# Side-chain replacements in a minibinder against a bacterial sugar phosphate isomerase/epimerase

Target, a bacterial sugar phosphate isomerase/epimerase: MNRRRFLSASLMGASALGWSINAASPKAMFGSQLYGWGQYYQREGKDFNAHVNEVYSALRDMGYDYAEGSLDTHTPENNLREAERMQIKGLKPVSLYSGGSLHESGKATETVEKIVTASAVCAKAGFKIINCNPDALGRNKTDAELETQAKALELLGDGLRKLGLQLGIHHHTPEMANGAKEFHTNFRKTTPANVGFCYDVHWVFRGGVKPEDALKDYGPRIVSWHLRQSRSGIWWEDMDTGDINYAAIARHASQHGLAAKYTVELALEGGTKITRNAVENHRRSLDFVRKTFS

Starting minibinder, 85 residues: YLGFRSFDPEDEQDMQLFSQFKRHAEDFVDKQQKEIRAGRIRRVSQPSDAASRRELRSLRRQLRYFVRKYPAYAPLLEKHFAQLL

Folding the sequences together gives this model.
């Protein structure tokens, strides 16, 4: 359908294709971030590494399409081995999470080279998205550091795009500090073609930015989502109703044809009480997000 | 396996610190392995220059922080990062 509009608009088709790439509602895919699984196992005194294949089986049995783990820049061929483990269990390679020092020119060059090198292996394995969180410094970054970071993100995104991959920038409290200055700079000083948005809705919310404002500003740049709920400001054990109005967010995403890679991340914090095991909470969460983002 | 997964602290600052520590430790090991292959040192934990010795001391302090704060994970952490010791 979108390709037909592109072709019928002849020379304008290339720009219309880029603009309308998300105009039709993309087929939704639902994933699970492995970070939260590790926290559940930690609370039970279990070694998550000994149970990863069981987690992959459980995720597929529940109906998840993918799991998001970490990009291995130290031993890039491990990314292929992990993709094979997921695929044996029926999961698809979709996205990986990365990070590195990007605020200082020499370190930023090294980070970009390592991520792009490892990502070439990932592209061959069938991954589509590399998410990245720039290292935090324990202080606000300077304007010069933010400019260096933005240039590095642009180069990273260009390198990944040439491999057929999309870069998504992720964020936590440090990016949302100081009026969300780093968060905004990461997008304002980069191009949409190279630097996409890994929209972690709760970190935006916790940072004091309205989720709908981040959607208005950067919705078209979204490449994937990290989804978590809270109640009374405390991370909740599953995706359900709570502090964030996901129904309103999902309506906006549907109306604008935004990217539809939804990664559930049931991360725990000190106040989070769990009443169900990880499998039960992930099953409930998939039911909720499918209903909400359908 | 895609790295060390059995240590996912619930504290945001520790999550960020560990992610950075792990990457820095792995990068240091890679650099020191090149020095071993070149015949300049015998072990990762025996750097030959002052800058690398400072870096190793910093990495050891960071490892001790996690080991002391999370003693249930001390055996796993010490095994995984044994080359620093």

The binder meets the site mainly through its N-terminal loop and first helix. The loop lies against a target helix bearing Y35, Q39, Q42 and R43, while helix 1 runs from the target's W203 past D135 to H74 and K114.

All structures and binding outcomes here are computer predictions, not measurements. Each step is compared with the reference, the best design up to that point.

## 1. Q20L and E26H

Making Q20L and E26H together in helix 1 leaves predicted binding essentially unchanged. Leucine still rests against the target's D135 but cannot reproduce glutamine's hydrogen bond to the A136 backbone. Histidine, like the glutamate before it, lies against target H74. The lost bond appears dispensable in this pairing, and neither replacement is kept.

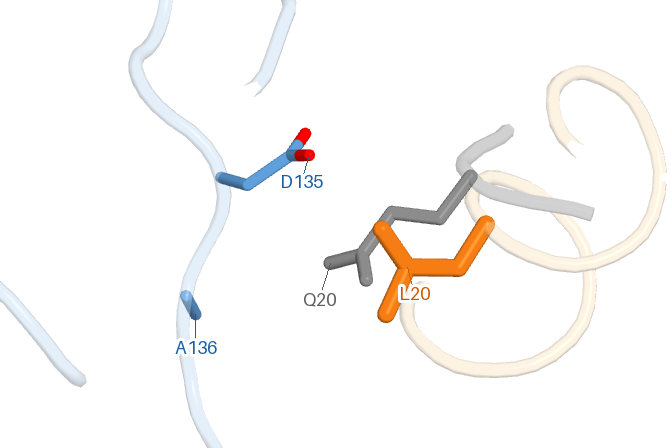
Q20L beside target D135 and A136, with the old side chain in gray, the new one in orange and target residues in blue. Only one of the repeated predictions is pictured each time, with dashes for its possible hydrogen bonds; the text goes by what most predictions agree on, which may be fewer bonds.

## 2. R5I

The loop replacement R5I weakens the modelled interaction and is set aside. Arginine grazes the target's L34, F48 and N49, whereas isoleucine grazes only N49. A shorter, branched, uncharged side chain may suit this edge less well, although such faint contacts explain little.

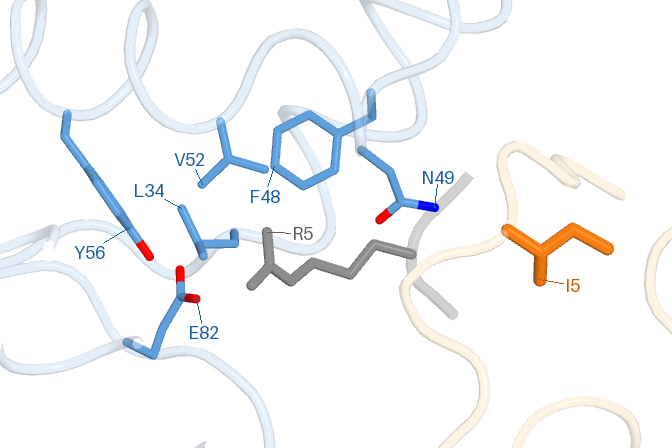
R5I with target L34, F48, N49, V52, Y56 and E82.

## 3. E10I and D27Y

Combining E10I in the loop with D27Y in helix 1 sharply reduces predicted binding. In the reference, which stays, E10 forms a salt bridge with target R43, and D27 forms one with target K114. The variant cannot be placed reliably. Losing these charge pairs is a plausible cause, but this step does not separate their effects.

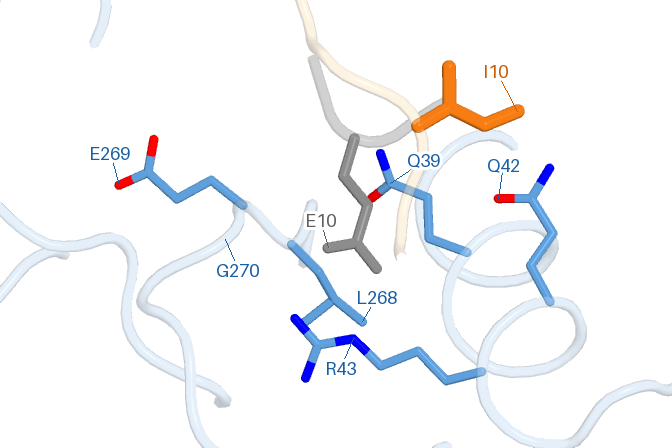
E10I laid onto the earlier design's pose, near target Q39, R43, L268 and E269.

## 4. M15Y

M15Y, in helix 1, underperforms in silico, so methionine remains. It sits against the target's Y35 and H172, while tyrosine retains only Y35. A flexible side chain probably fits here better than a rigid ring. Contacts gained by the binder's loop with target D47, N49 and V52 apparently do not compensate.

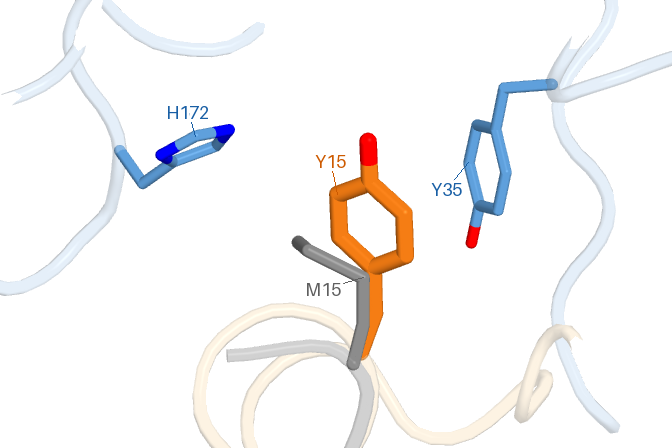
M15Y beside target Y35 and H172.

## 5. E10A

On its own, E10A has a strongly negative predicted effect and is discarded. Alanine lacks both the charge to pair with target R43 and the length that lets glutamate lie along Q39, L268 and E269. No dependable binding arrangement emerges. Removing E10 could therefore account for step 3, leaving the effect of D27Y unknown.

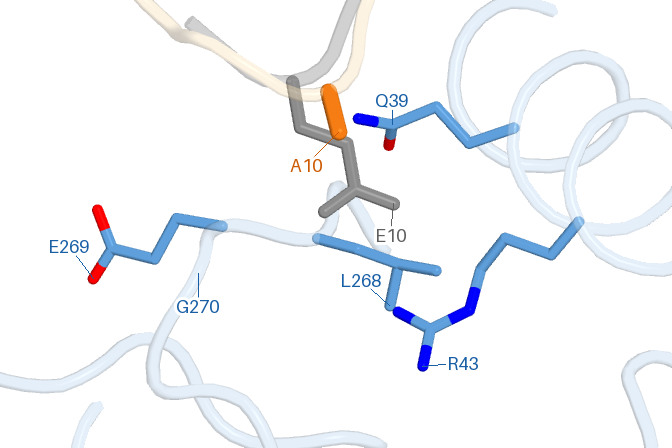
E10A with target Q39, R43, L268, E269 and G270.

## 6. F7I

With F7I in the loop, predicted binding is about the same and the reference stands. Phenylalanine only brushes target Q42, and isoleucine makes no consistent contact. The aromatic ring itself thus seems to add little to the interface.

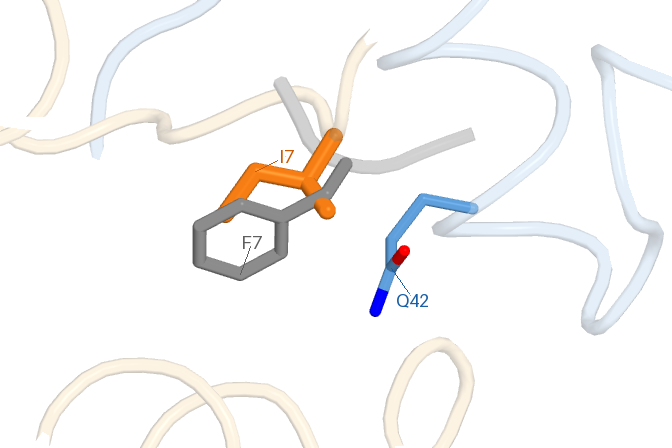
F7I near target Q42.

## 7. E12I

E12I, early in helix 1, is expected to enhance affinity and becomes the reference. Glutamate hydrogen-bonds to target T173 and touches W203. Isoleucine gives up the hydrogen bonding but nestles against the target's W203, W235 and E269. A nonpolar side chain plausibly suits the tryptophans, and it avoids placing negative charge near E269. Elsewhere, binder L2 gains contact with target V52, and binder S6 a hydrogen bond to target D47.

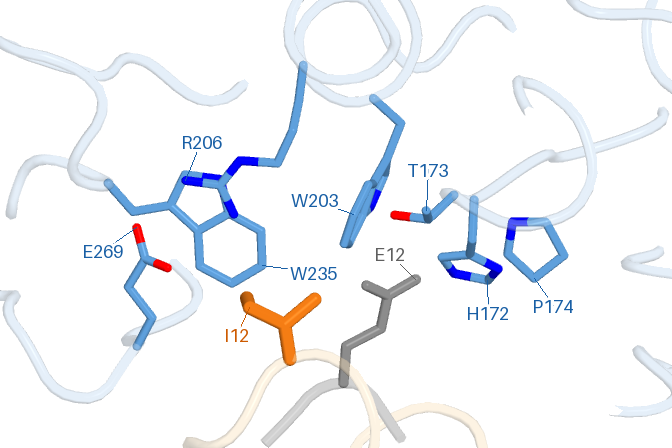
E12I among target T173, W203, R206, W235 and E269.

## 8. H24K and D30E

The helix 1 pair H24K and D30E has a neutral predicted effect and is not retained. Lysine turns a hydrogen bond with target D135 into a salt bridge. Glutamate exchanges a hydrogen bond to target H74 for a salt bridge with K114, while binder D27 picks up a hydrogen bond to H74. These polar exchanges may roughly cancel.

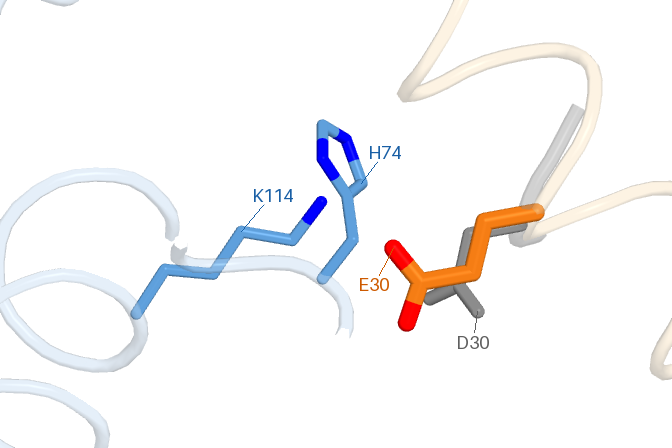
D30E with target H74 and K114.

## 9. I12L and M15R

When I12L accompanies M15R, the modelled interaction gets much weaker, and both are rejected. In the reference, these helix 1 residues together cover the target's Y35, W203, W235 and E269; the variant has no trustworthy placement. Burying arginine's charge in this largely aromatic patch may be costly, but leucine's different branching could also contribute.

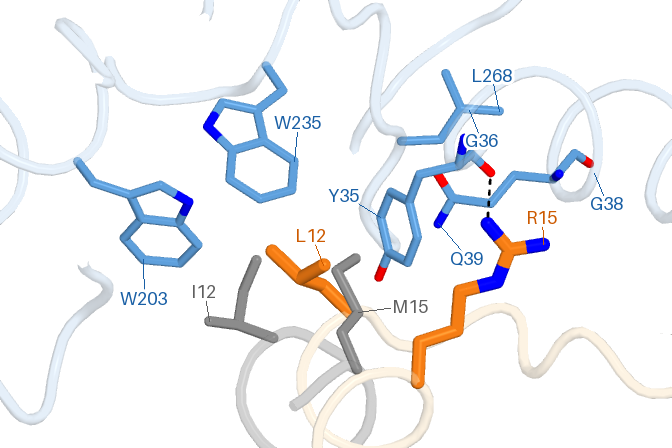
M15R and I12L with target Y35, Q39, W203, W235 and L268.

## 10. F4P and D8F

Predicted binding improves with the loop replacements F4P and D8F, and both are carried forward. Aspartate at position 8 touches target Y35, whereas phenylalanine spreads across Y35, G38, Q39 and F48, keeping the backbone hydrogen bond to Q42. Position 4 only skims target N49 before and after. Aromatic packing is an attractive explanation, but proline may also stiffen the loop, and binder R5 gains a salt bridge with target E82. Neither replacement can be credited alone.

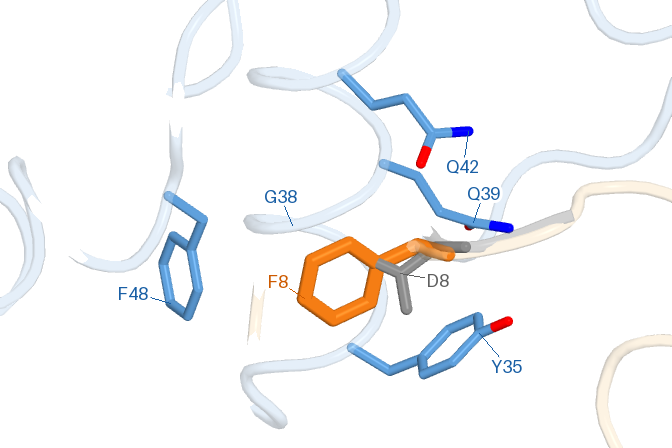
D8F against target Y35, G38, Q39, Q42 and F48.

## 11. E26G and D30E

The variant carrying E26G and D30E in helix 1 outperforms the reference in silico and takes its place. Position 26 remains marginal to target H74. The longer acid at position 30 leaves H74 for a salt bridge with target K114, and binder D27 now hydrogen-bonds to H74 through both backbone and side chain. D30E makes the same salt bridge in step 8 without a net gain, so the benefit may depend on the glycine or on other differences between those designs.

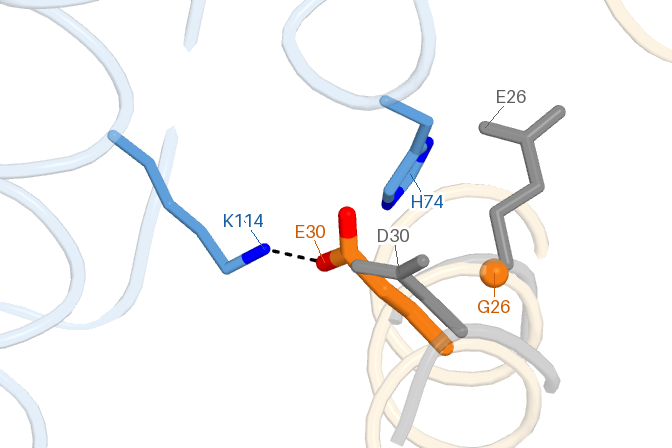
D30E and E26G with target H74 and K114.

## 12. L2I and Y73F

L2I in the loop and Y73F in helix 3 make no appreciable difference to predicted binding, and neither is adopted. Isoleucine loses leucine's contact with target D72, while phenylalanine leans on target Q42 as tyrosine does. Neither the D72 contact nor the tyrosine hydroxyl appears essential.

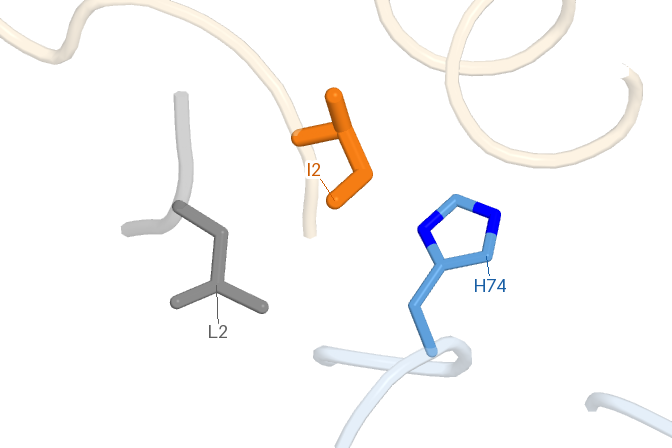
L2I near target H74, with the old binder laid onto the new pose.

## 13. Y73K

The modelled interaction holds steady with Y73K, leaving the reference in place. Lysine rests against target Q42 just as the aromatic residues do, presumably through its methylene chain. This helix 3 contact seems to tolerate quite different chemistry.

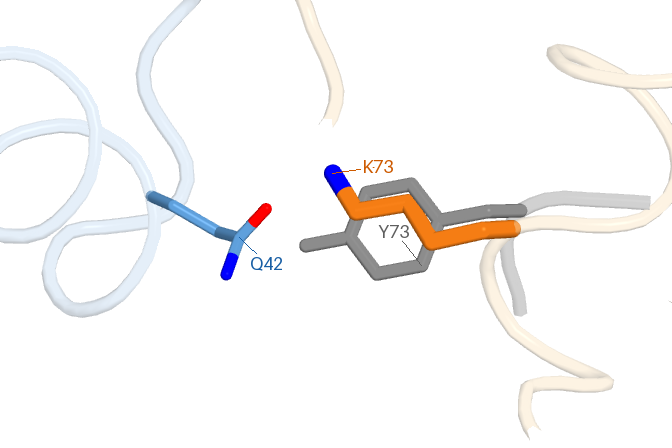
Y73K beside target Q42.

## 14. F7S and Q20F

Together, F7S in the loop and Q20F in helix 1 are expected to reduce affinity greatly, and they are dropped. The reference has F7 at the fringe of target Q42 and Q20 against target D135 and A136, but the variant's pose is too uncertain to compare. Both positions accept aliphatic residues in steps 1 and 6. Serine may remove bulk that supports the loop, or phenylalanine may crowd the target around D135; the contacts do not decide between these.

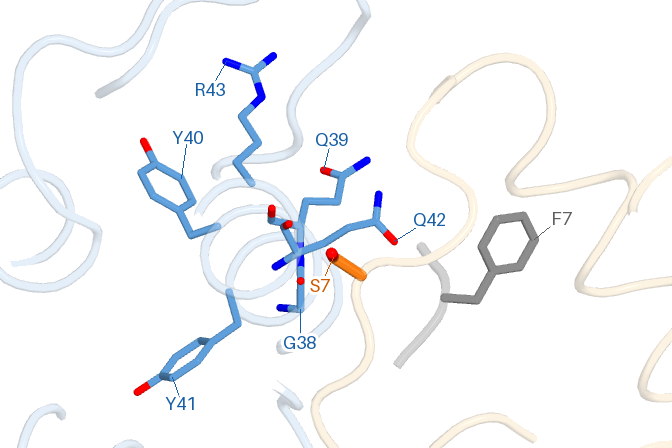
F7S laid onto the earlier design's pose, alongside target G38 through R43.

## 15. I12E and Y73K

Pairing I12E with Y73K leaves predicted binding about level, so the reference is retained. Lysine again touches target Q42. Glutamate loses contact with target W235 and sits near the like-charged E269, but it hydrogen-bonds to T173 and forms a salt bridge with R206. That bridge, not seen for E12 in step 7, may offset the lost packing, which suggests that isoleucine's advantage depends on context.

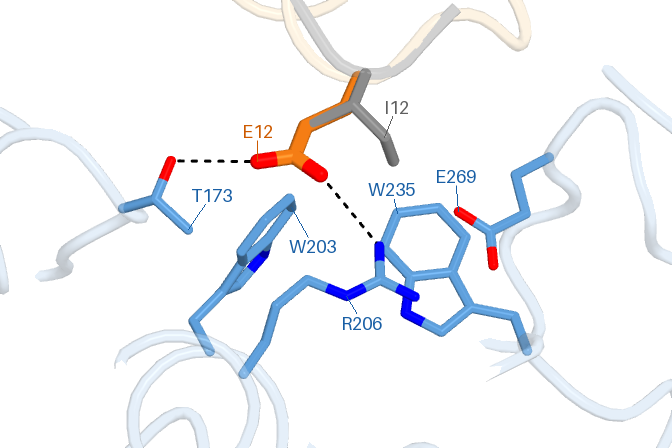
I12E among target T173, W203, R206, W235 and E269.

## The final design and what the target favors

The best design is that of step 11. It carries F4P, D8F, E12I, E26G and D30E, has a confidently modelled interface, and far outperforms the start in silico.

Final sequence: YLGPRSFFPEDIQDMQLFSQFKRHAGDFVEKQQKEIRAGRIRRVSQPSDAASRRELRSLRRQLRYFVRKYPAYAPLLEKHFAQLL

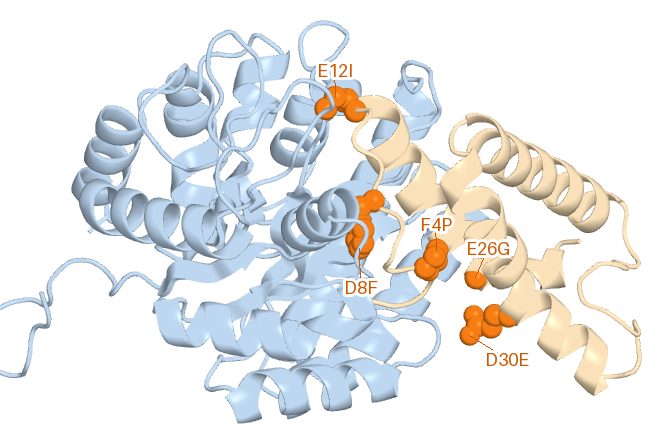
The final complex, with the target in pale blue, the binder in pale orange and side chains that differ from the start as orange spheres.

The predictions most clearly favor glutamate at binder position 10, paired with target R43. Around it they favor nonpolar packing: methionine at 15 against target Y35 and W235, and phenylalanine at 8, tested only with proline at 4, against target Y35 and F48. Isoleucine at 12 suits the target's tryptophans, although glutamate can match it in a later design. Arginine is preferred to isoleucine at 5.

Farther along helix 1, the favored design is polar. Binder Q20, R23 and H24 engage target D135, although R23 is never varied. Acids at 27 and 30, alongside glycine at 26, face target H74 and K114. Position 73 is permissive.

The predictions argue against removing the acid at 10 or placing tyrosine at 15. They also strongly disfavor the pairs I12L with M15R and F7S with Q20F, in which the responsible replacement remains unresolved.